# Reading a binder's interface on ribosome-binding factor A

The surface covered here, on ribosome-binding factor A from Thermotogae, spans strands, neighbouring loops and a helix, with greasy side chains set among acidic ones. A 72-residue minibinder lies against it using its second and third helices. All structures and changes in binding described here are computed, not measured.

Target: MAQYRREMLESEMKKLITQGFSQLKDPRLKDKFIDINMVRLSKDKSYLDVYVSSLDEDIDTIINILNNAKGMFRTLIAKNIKMFKVPEVRFHKDEGIEASIRINKLIEKIEKNEEGK

Starting binder: SVEAIEKIVDALIKELPGAPGLSPKFTKRATILLKRYLKQLKAATDPKEQQDKMPSLERLVAKTIERIAEAQ

A model of the two together, with the target as the first chain:
């Protein structure tokens, strides 16, 4: 079915993009943990949206670097997966992780104020 | 196995707050990621989803251990 084929393509592309991280030579990525939480292929296969998690606080910088390299990732997909239409790759930060970090910082501020009394 | 990696994650979460040389910002971010990734793995009912999530958690665990060791 179309759902099964889409999921198989998404899984293959996730693996390829993950492998492609080792080809990035930007020194700002050295020693960083960069992981793909989820990928989504659009219905018309024009876009592959890639949602990234990191141990590192400079996630916006990481996302910018990855998006500047989107051509390399598109080429990697084109060379390794036969598709009628090769999607444009778009990198996004995982907002669930970032929201959790913001909430924890808020809880800490509340607890610190309680201790200061 | 899921049981084995859960024990490792639980141990890491206990160790992180007191680990010398690590910033509170890092230890809290690492704890949030570890908990979230473990939760995703345990909630996965589809074997394919488990196969996708296990390597990600293994890499996260390995990197966290590396950062703890490097900070000493």
């Amino acid at each position: 079915m179309a759902q099964y084929r889409r999921e198989m393509l998404e899984s293959e592309m996730k693996k390829l993009i993950t492998q492609g991280f080792s080809q990035l030579k930007d020194p700002r990525l050295k020693d960083k943990f960069i992981d793909i939480n989820m990928v989504r292929l659009s219905k018309d296969k024009s876009y592959l949206d890639v949602y990234v998690s990191s141990l590192d606080e400079d996630i916006d910088t990481i996302i910018n670097i990855l998006n500047n390299a989107k051509g390399m990732f598109r080429t990697l997909i084109a060379k390794n997966i036969k598709m009628f239409k090769v999607p444009e790759v778009r990198f996004h930060k995982d907002e669930g992780i970032e929201a959790s970090i913001r909430i924890n910082k808020l809880i800490e501020k509340i607890e610190k104020n309680e201790e200061g009394k | 196995s899921v049981e084995a990696i859960e024990k490792i994650v639980d141990a890491l979460i206990k160790e992180l707050p007191g680990a010398p040389g690590l910033s509170p910002k890092f230890t809290k971010r690492a704890t949030i990621l570890l908990k979230r990734y473990l939760k995703q793995l345990k909630a996965a009912t589809d074997p394919k989803e488990q196969q996708d999530k296990m390597p990600s958690l293994e890499r996260l665990v390995a990197k966290t251990i590396e950062r703890i060791a490097e900070a000493q």

Every swap is in the binder. Each variant is made from, and compared with, the baseline: the best design so far.

## Variant 1

What happens with R29Q+I32V+L33A? On helix 2, R29 hydrogen-bonds to the target's S54 and D56 backbone and pairs with its E98. I32 rests against target S100, I101 and N104, and L33 against target F33, L55 and I97.

Prediction: This is expected to be a much weaker binder. No reliable pose emerges, so new contacts are unknown. Shrinking these central side chains together may remove too much support.

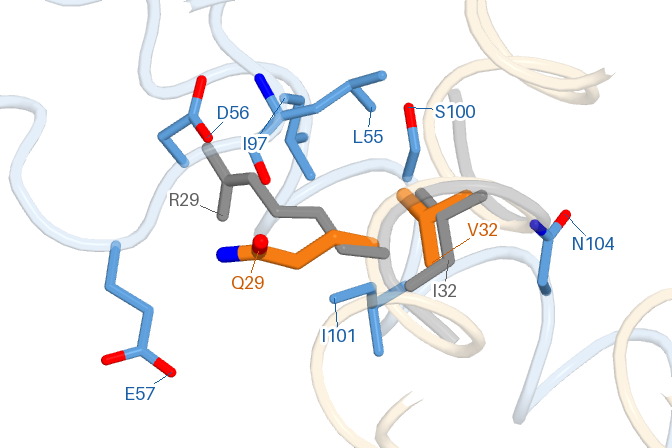
R29Q and I32V near target L55, D56 and I101, with old side chains gray, new ones orange and target residues blue. Dashes in these pictures mark polar contacts in a single prediction; the discussion ignores those that don't recur across predictions.

## Variant 2

What does K28L do? K28, on helix 2, forms a salt bridge with target E108.

Prediction: A stronger binder is expected, and it becomes the baseline. L28 leans on target N104, suggesting that nonpolar contact with this helix is worth more than the charge pair.

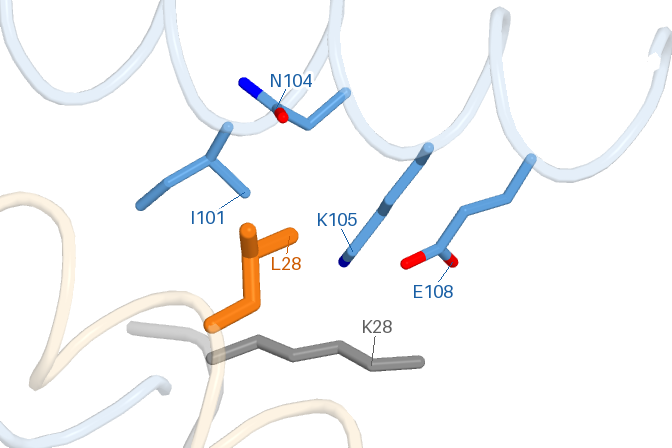
K28L beside target N104, K105 and E108.

## Variant 3

How does K53R+K63F fare on helix 3? K53 sits near the like-charged target K14, while K63 touches target F33 and L55.

Prediction: The pair is expected to make a stronger binder and is kept. R53 hydrogen-bonds to the target's N37 backbone, and F63 spreads across target D31, K32, F33 and L55. Broader packing or relief of repulsion could explain the gain.

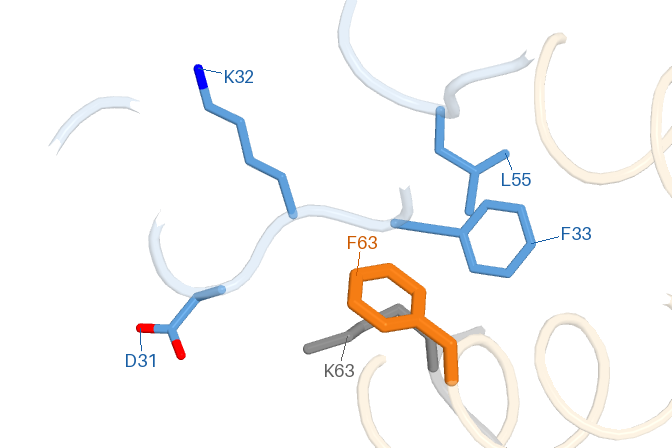
K63F beside target D31, K32, F33 and L55.

## Variant 4

What about Q40N+S56R? Q40, on helix 2, hydrogen-bonds to target N37, and S56, on helix 3, to target D35.

Prediction: Expect a weaker binder. N40 loses steady contact. R56 bridges to target D35 and bonds to target I36 and N37, but approaches the target's positive K14. Repulsion and hydrogen bonds lost elsewhere may outweigh those additions.

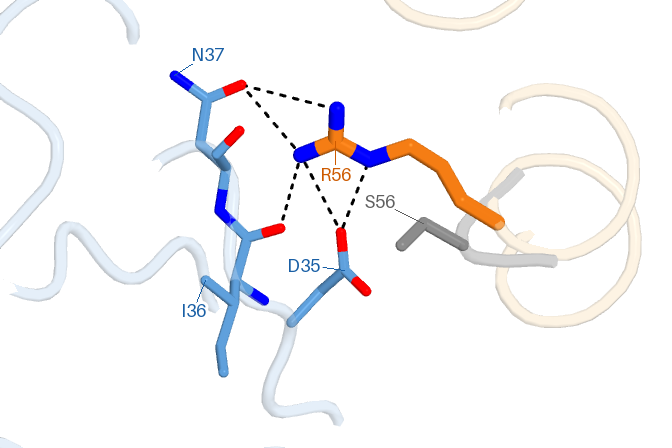
S56R beside target D35, I36 and N37.

## Variant 5

Where does Q40N+L60N+T64Y lead? Q40 bonds to target N37. On helix 3, L60 lies against target F33 and L55, while T64 has no steady partner.

Prediction: The result is expected to be a much weaker binder, with no dependable pose. Polar asparagine probably suits the greasy patch under position 60 poorly, though the other swaps may contribute.

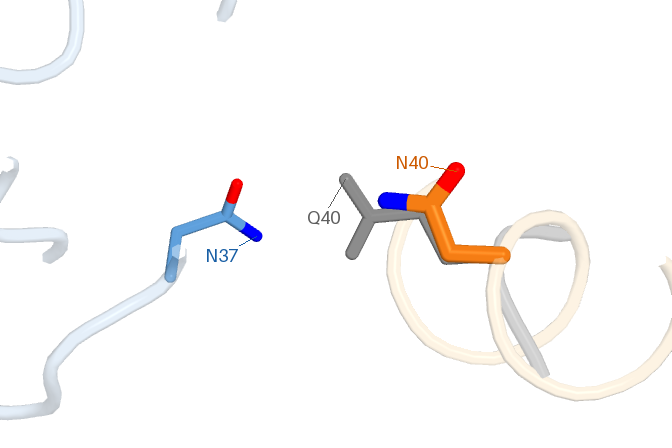
Q40N near target N37, with the variant laid onto the earlier design's pose.

## Variant 6

What follows from R29L+R59V? R29 bonds to the backbone of target S54, L55 and D56 and pairs with target E98. R59, on helix 3, pairs with target D35.

Prediction: A much weaker binder is expected. L29 touches only target L55, and V59 meets target F33. This packing apparently cannot replace the arginines' polar bonds.

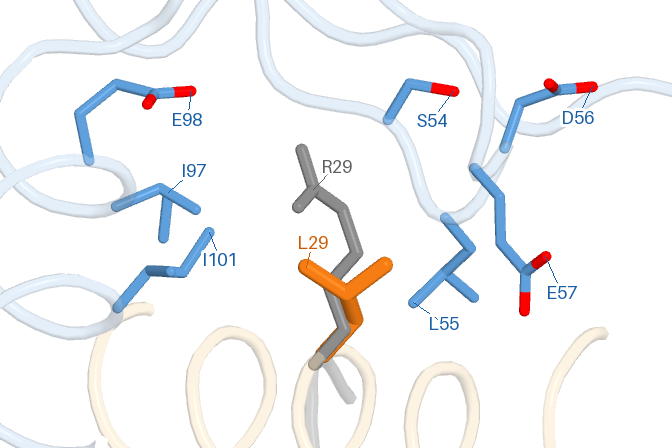
R29L near target S54, L55, D56 and E98.

## Variant 7

And R29N+R59N? The same arginines are replaced, with their links to the target's S54–D56 backbone, E98 and D35.

Prediction: This variant is expected to be a weaker binder. N29 grazes target L55 and I101, and N59 grazes target F33. Asparagine is polar, but is uncharged and probably too short to reach the old partners.

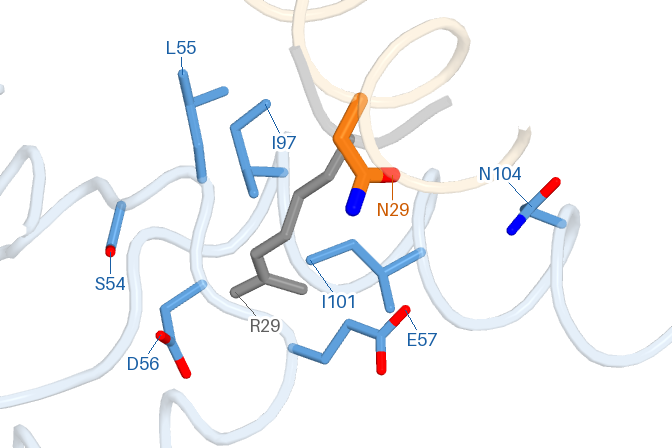
R29N near target S54, L55, D56 and I101.

## Variant 8

How does F26K+A30P compare? On helix 2, F26 rests on target L55, which A30 only brushes.

Prediction: It is expected to be about as strong a binder as the baseline, which stays. K26 has no steady contact, while P30 settles against target L55, so one contact may compensate for the other.

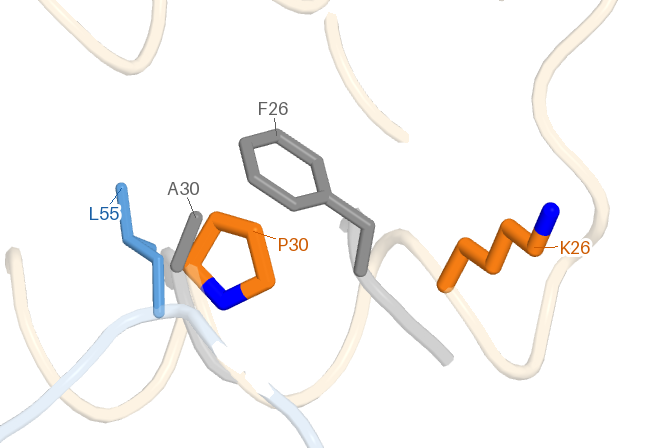
A30P and F26K beside target L55.

## Variant 9

What comes of R36K+R59K+F63H? R36, on helix 2, pairs with target D94, and R59 with target D35. F63 covers target D31, K32, F33 and L55.

Prediction: These swaps are expected to give a weaker binder. K36 keeps its salt bridge, but K59 and H63 touch only target F33. The missing bridge and reduced loop coverage are both plausible causes.

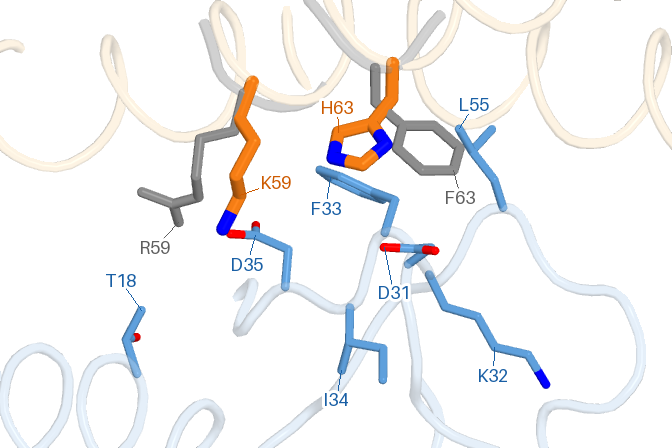
F63H and R59K near target D31, K32, F33, D35 and L55.

## Variant 10

What is the effect of F26V+L28F? F26 contacts target L55, and L28 contacts target N104.

Prediction: Expect a weaker binder. F28 reaches target N104 and K105, while V26 loses steady contact. Unlike in variant 8, no new contact with target L55 compensates, which may explain the difference.

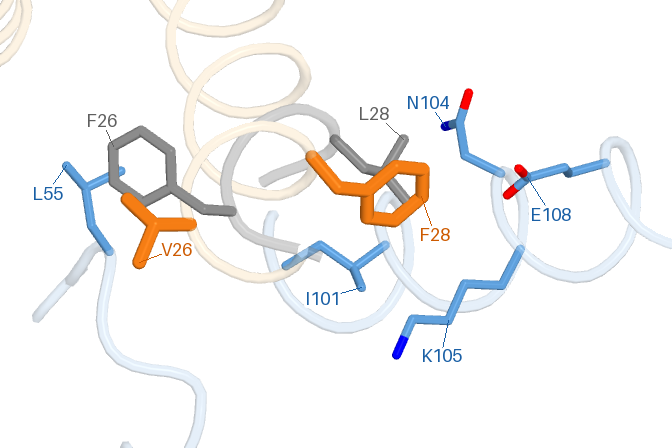
L28F and F26V near target L55, N104 and K105.

## Variant 11

How does I32V+R36V+Q40R turn out? I32 touches target S100 and I101, R36 pairs with target D94, and Q40 bonds to target N37.

Prediction: It is expected to be a stronger binder and becomes the baseline. V32 adds target N104, V36 sits against target I97, and R40 takes over the bridge to target D94. Moving the charge one helical turn plausibly frees position 36 for nonpolar packing.

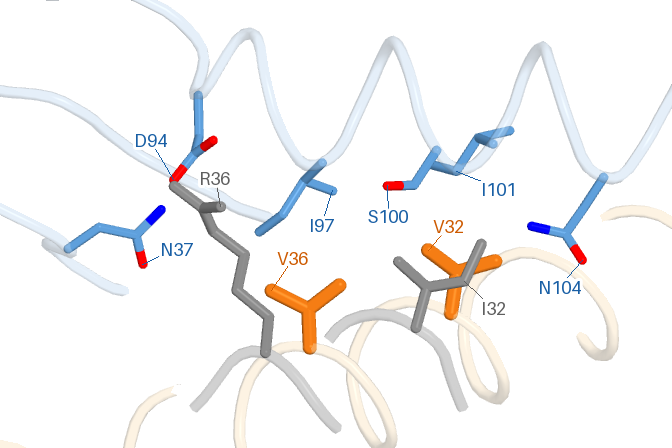
I32V and R36V near target D94, I97, S100, I101 and N104.

## Variant 12

What does L33V+Y37F bring to helix 2? L33 lies against target L55 and I97. Y37 hydrogen-bonds to target D35, N37 and S53.

Prediction: A stronger binder is expected, and both swaps carry forward. V33 keeps leucine's partners, and F37 nestles among target F33, D35, S53 and I97. Binder R40 and R53 now bond to target N37, so better packing and these bonds may outweigh the lost hydroxyl.

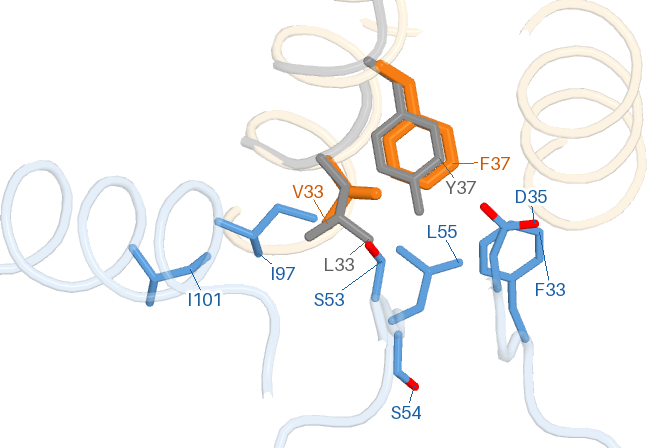
Y37F and L33V near target F33, D35, S53, L55 and I97.

## Variant 13

What about R40V alone? R40 bonds to target N37 and pairs with target D94.

Prediction: This is expected to be a much weaker binder. V40 merely skims target I97. With valine already at position 36, nothing bridges to target D94, which probably explains much of the drop.

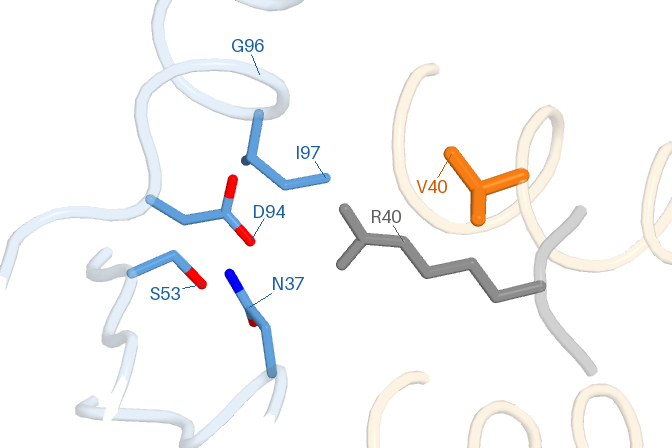
R40V near target N37, D94 and I97.

## Variant 14

How does L28D+V36I perform? L28 now lies along target N104, K105 and E108, and V36 touches target I97.

Prediction: Expect a much weaker binder. I36 adds target S100, but D28 has no steady contact, and binder V32 and V33 lose some packing. An acid may be unwelcome near target E108, or the larger I36 may displace its neighbours.

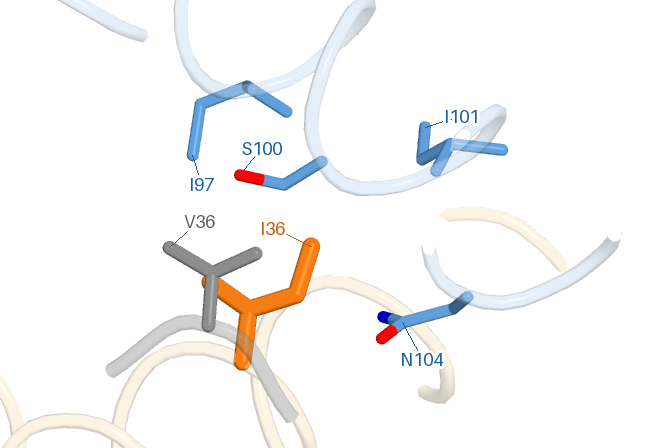
V36I beside target I97, S100, I101 and N104.

## Variant 15

What does R59I change? R59 forms a salt bridge with target D35.

Prediction: The swap is expected to yield a weaker binder. I59 rests on target F33 instead. This lone change suggests that the charge pair matters, consistent with variants 6, 7 and 9.

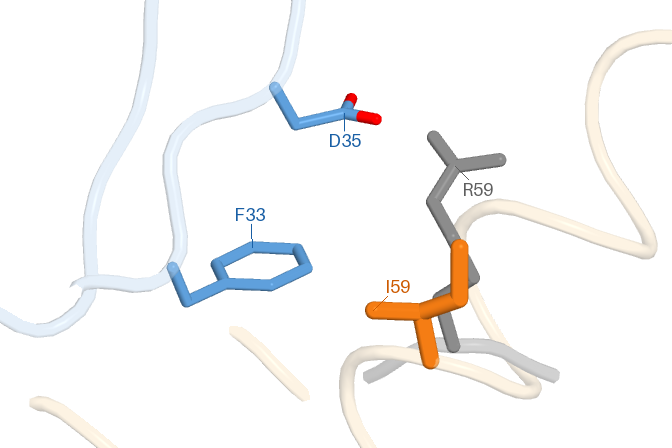
R59I beside target F33 and D35.

## Variant 16

Where does K48T+R53Y land? On helix 3, K48 has no steady target contact, and R53 hydrogen-bonds to target N37.

Prediction: A much weaker binder is expected. Neither new residue holds a contact, and binder R40 also lets go of target N37. Losing these bonds is a likely cause, though K48T cannot be excluded.

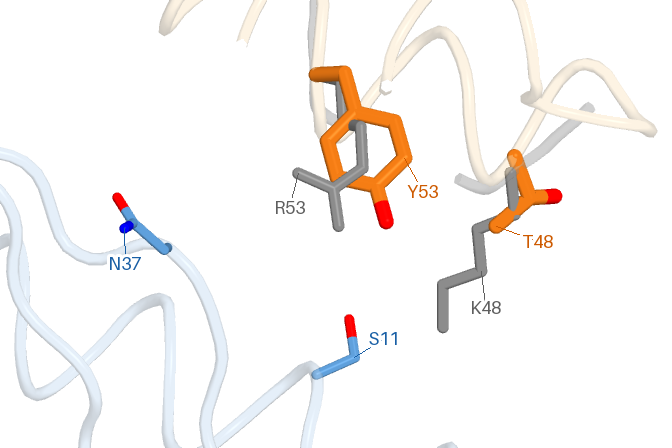
R53Y and K48T near target S11 and N37.

## Variant 17

What results from R29L+V33K? R29 holds the target's S54–D56 backbone and E98, while V33 touches target L55 and I97.

Prediction: Together they are expected to make a much weaker binder. L29 contacts only target K105. K33 bonds to target S53 and S54, but probably buries a charge among greasy residues without replacing the arginine's network.

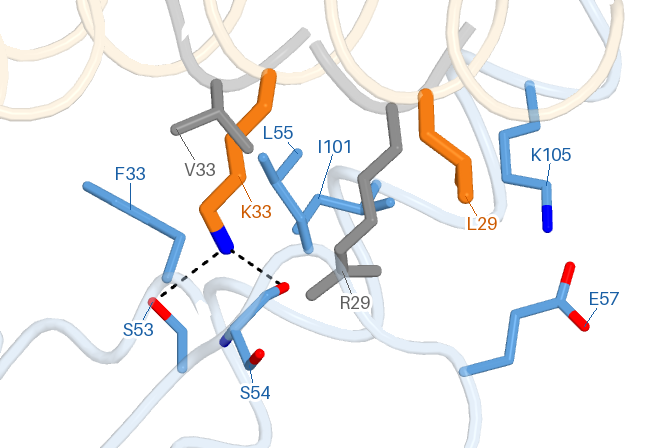
R29L and V33K near target S53, S54, L55, I101 and K105.

## Variant 18

How does R29E compare? Besides its backbone bonds and its bridge to target E98, R29 lies against target L55, D56, E57 and I101.

Prediction: It is expected to be a weaker binder. E29 retains the bond to the target's D56 backbone and contact with its I101. The rest is lost, and a negative charge probably suits this acidic neighbourhood poorly.

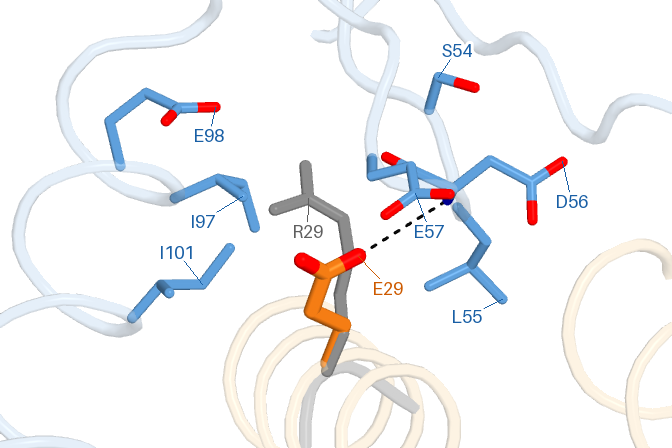
R29E near target D56, E57, E98 and I101.

## What this target wants

The best design is variant 12, carrying K28L+I32V+L33V+R36V+Y37F+Q40R+K53R+K63F. It is expected to be a much stronger binder than the starting design, and its modelled interface is confident.

Final binder: SVEAIEKIVDALIKELPGAPGLSPKFTLRATVVLKVFLKRLKAATDPKEQQDRMPSLERLVAFTIERIAEAQ

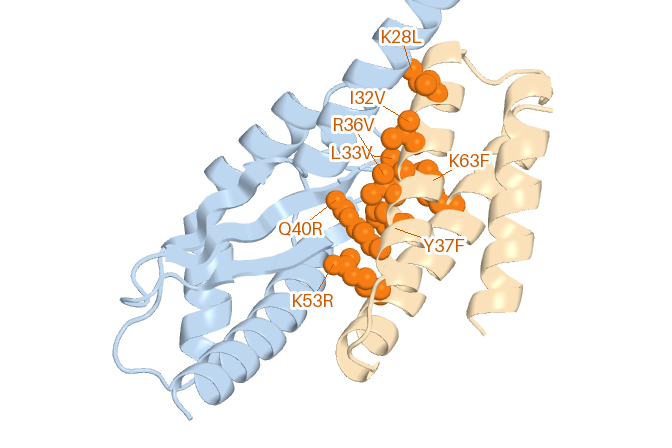
The final complex, with the target pale blue, the binder pale orange and side chains that differ from the start as orange spheres.

The predictions favor a nonpolar core. Binder L28 and V32 meet the target helix around N104, while binder V33, V36 and F37 cover target I97. Binder F26, L60 and F63 gather on target L55, the last two also covering target F33. Of the kept swaps, only K28L is tried alone, so the others share credit within their groups.

Around that core, the predictions favor long, positive side chains. Binder R29 grips the target's loop backbone and E98, R40 reaches target D94 and N37, R53 also bonds to target N37, and R59 pairs with target D35. Small, polar S56 on the binder meets that same aspartate.

The predictions argue against replacing those arginines, placing acids at binder positions 28 or 29, or adding positive charge near target K14. More tentatively, they disfavor polar or charged side chains at binder positions 33, 60 and 63, which face the target's greasy patch.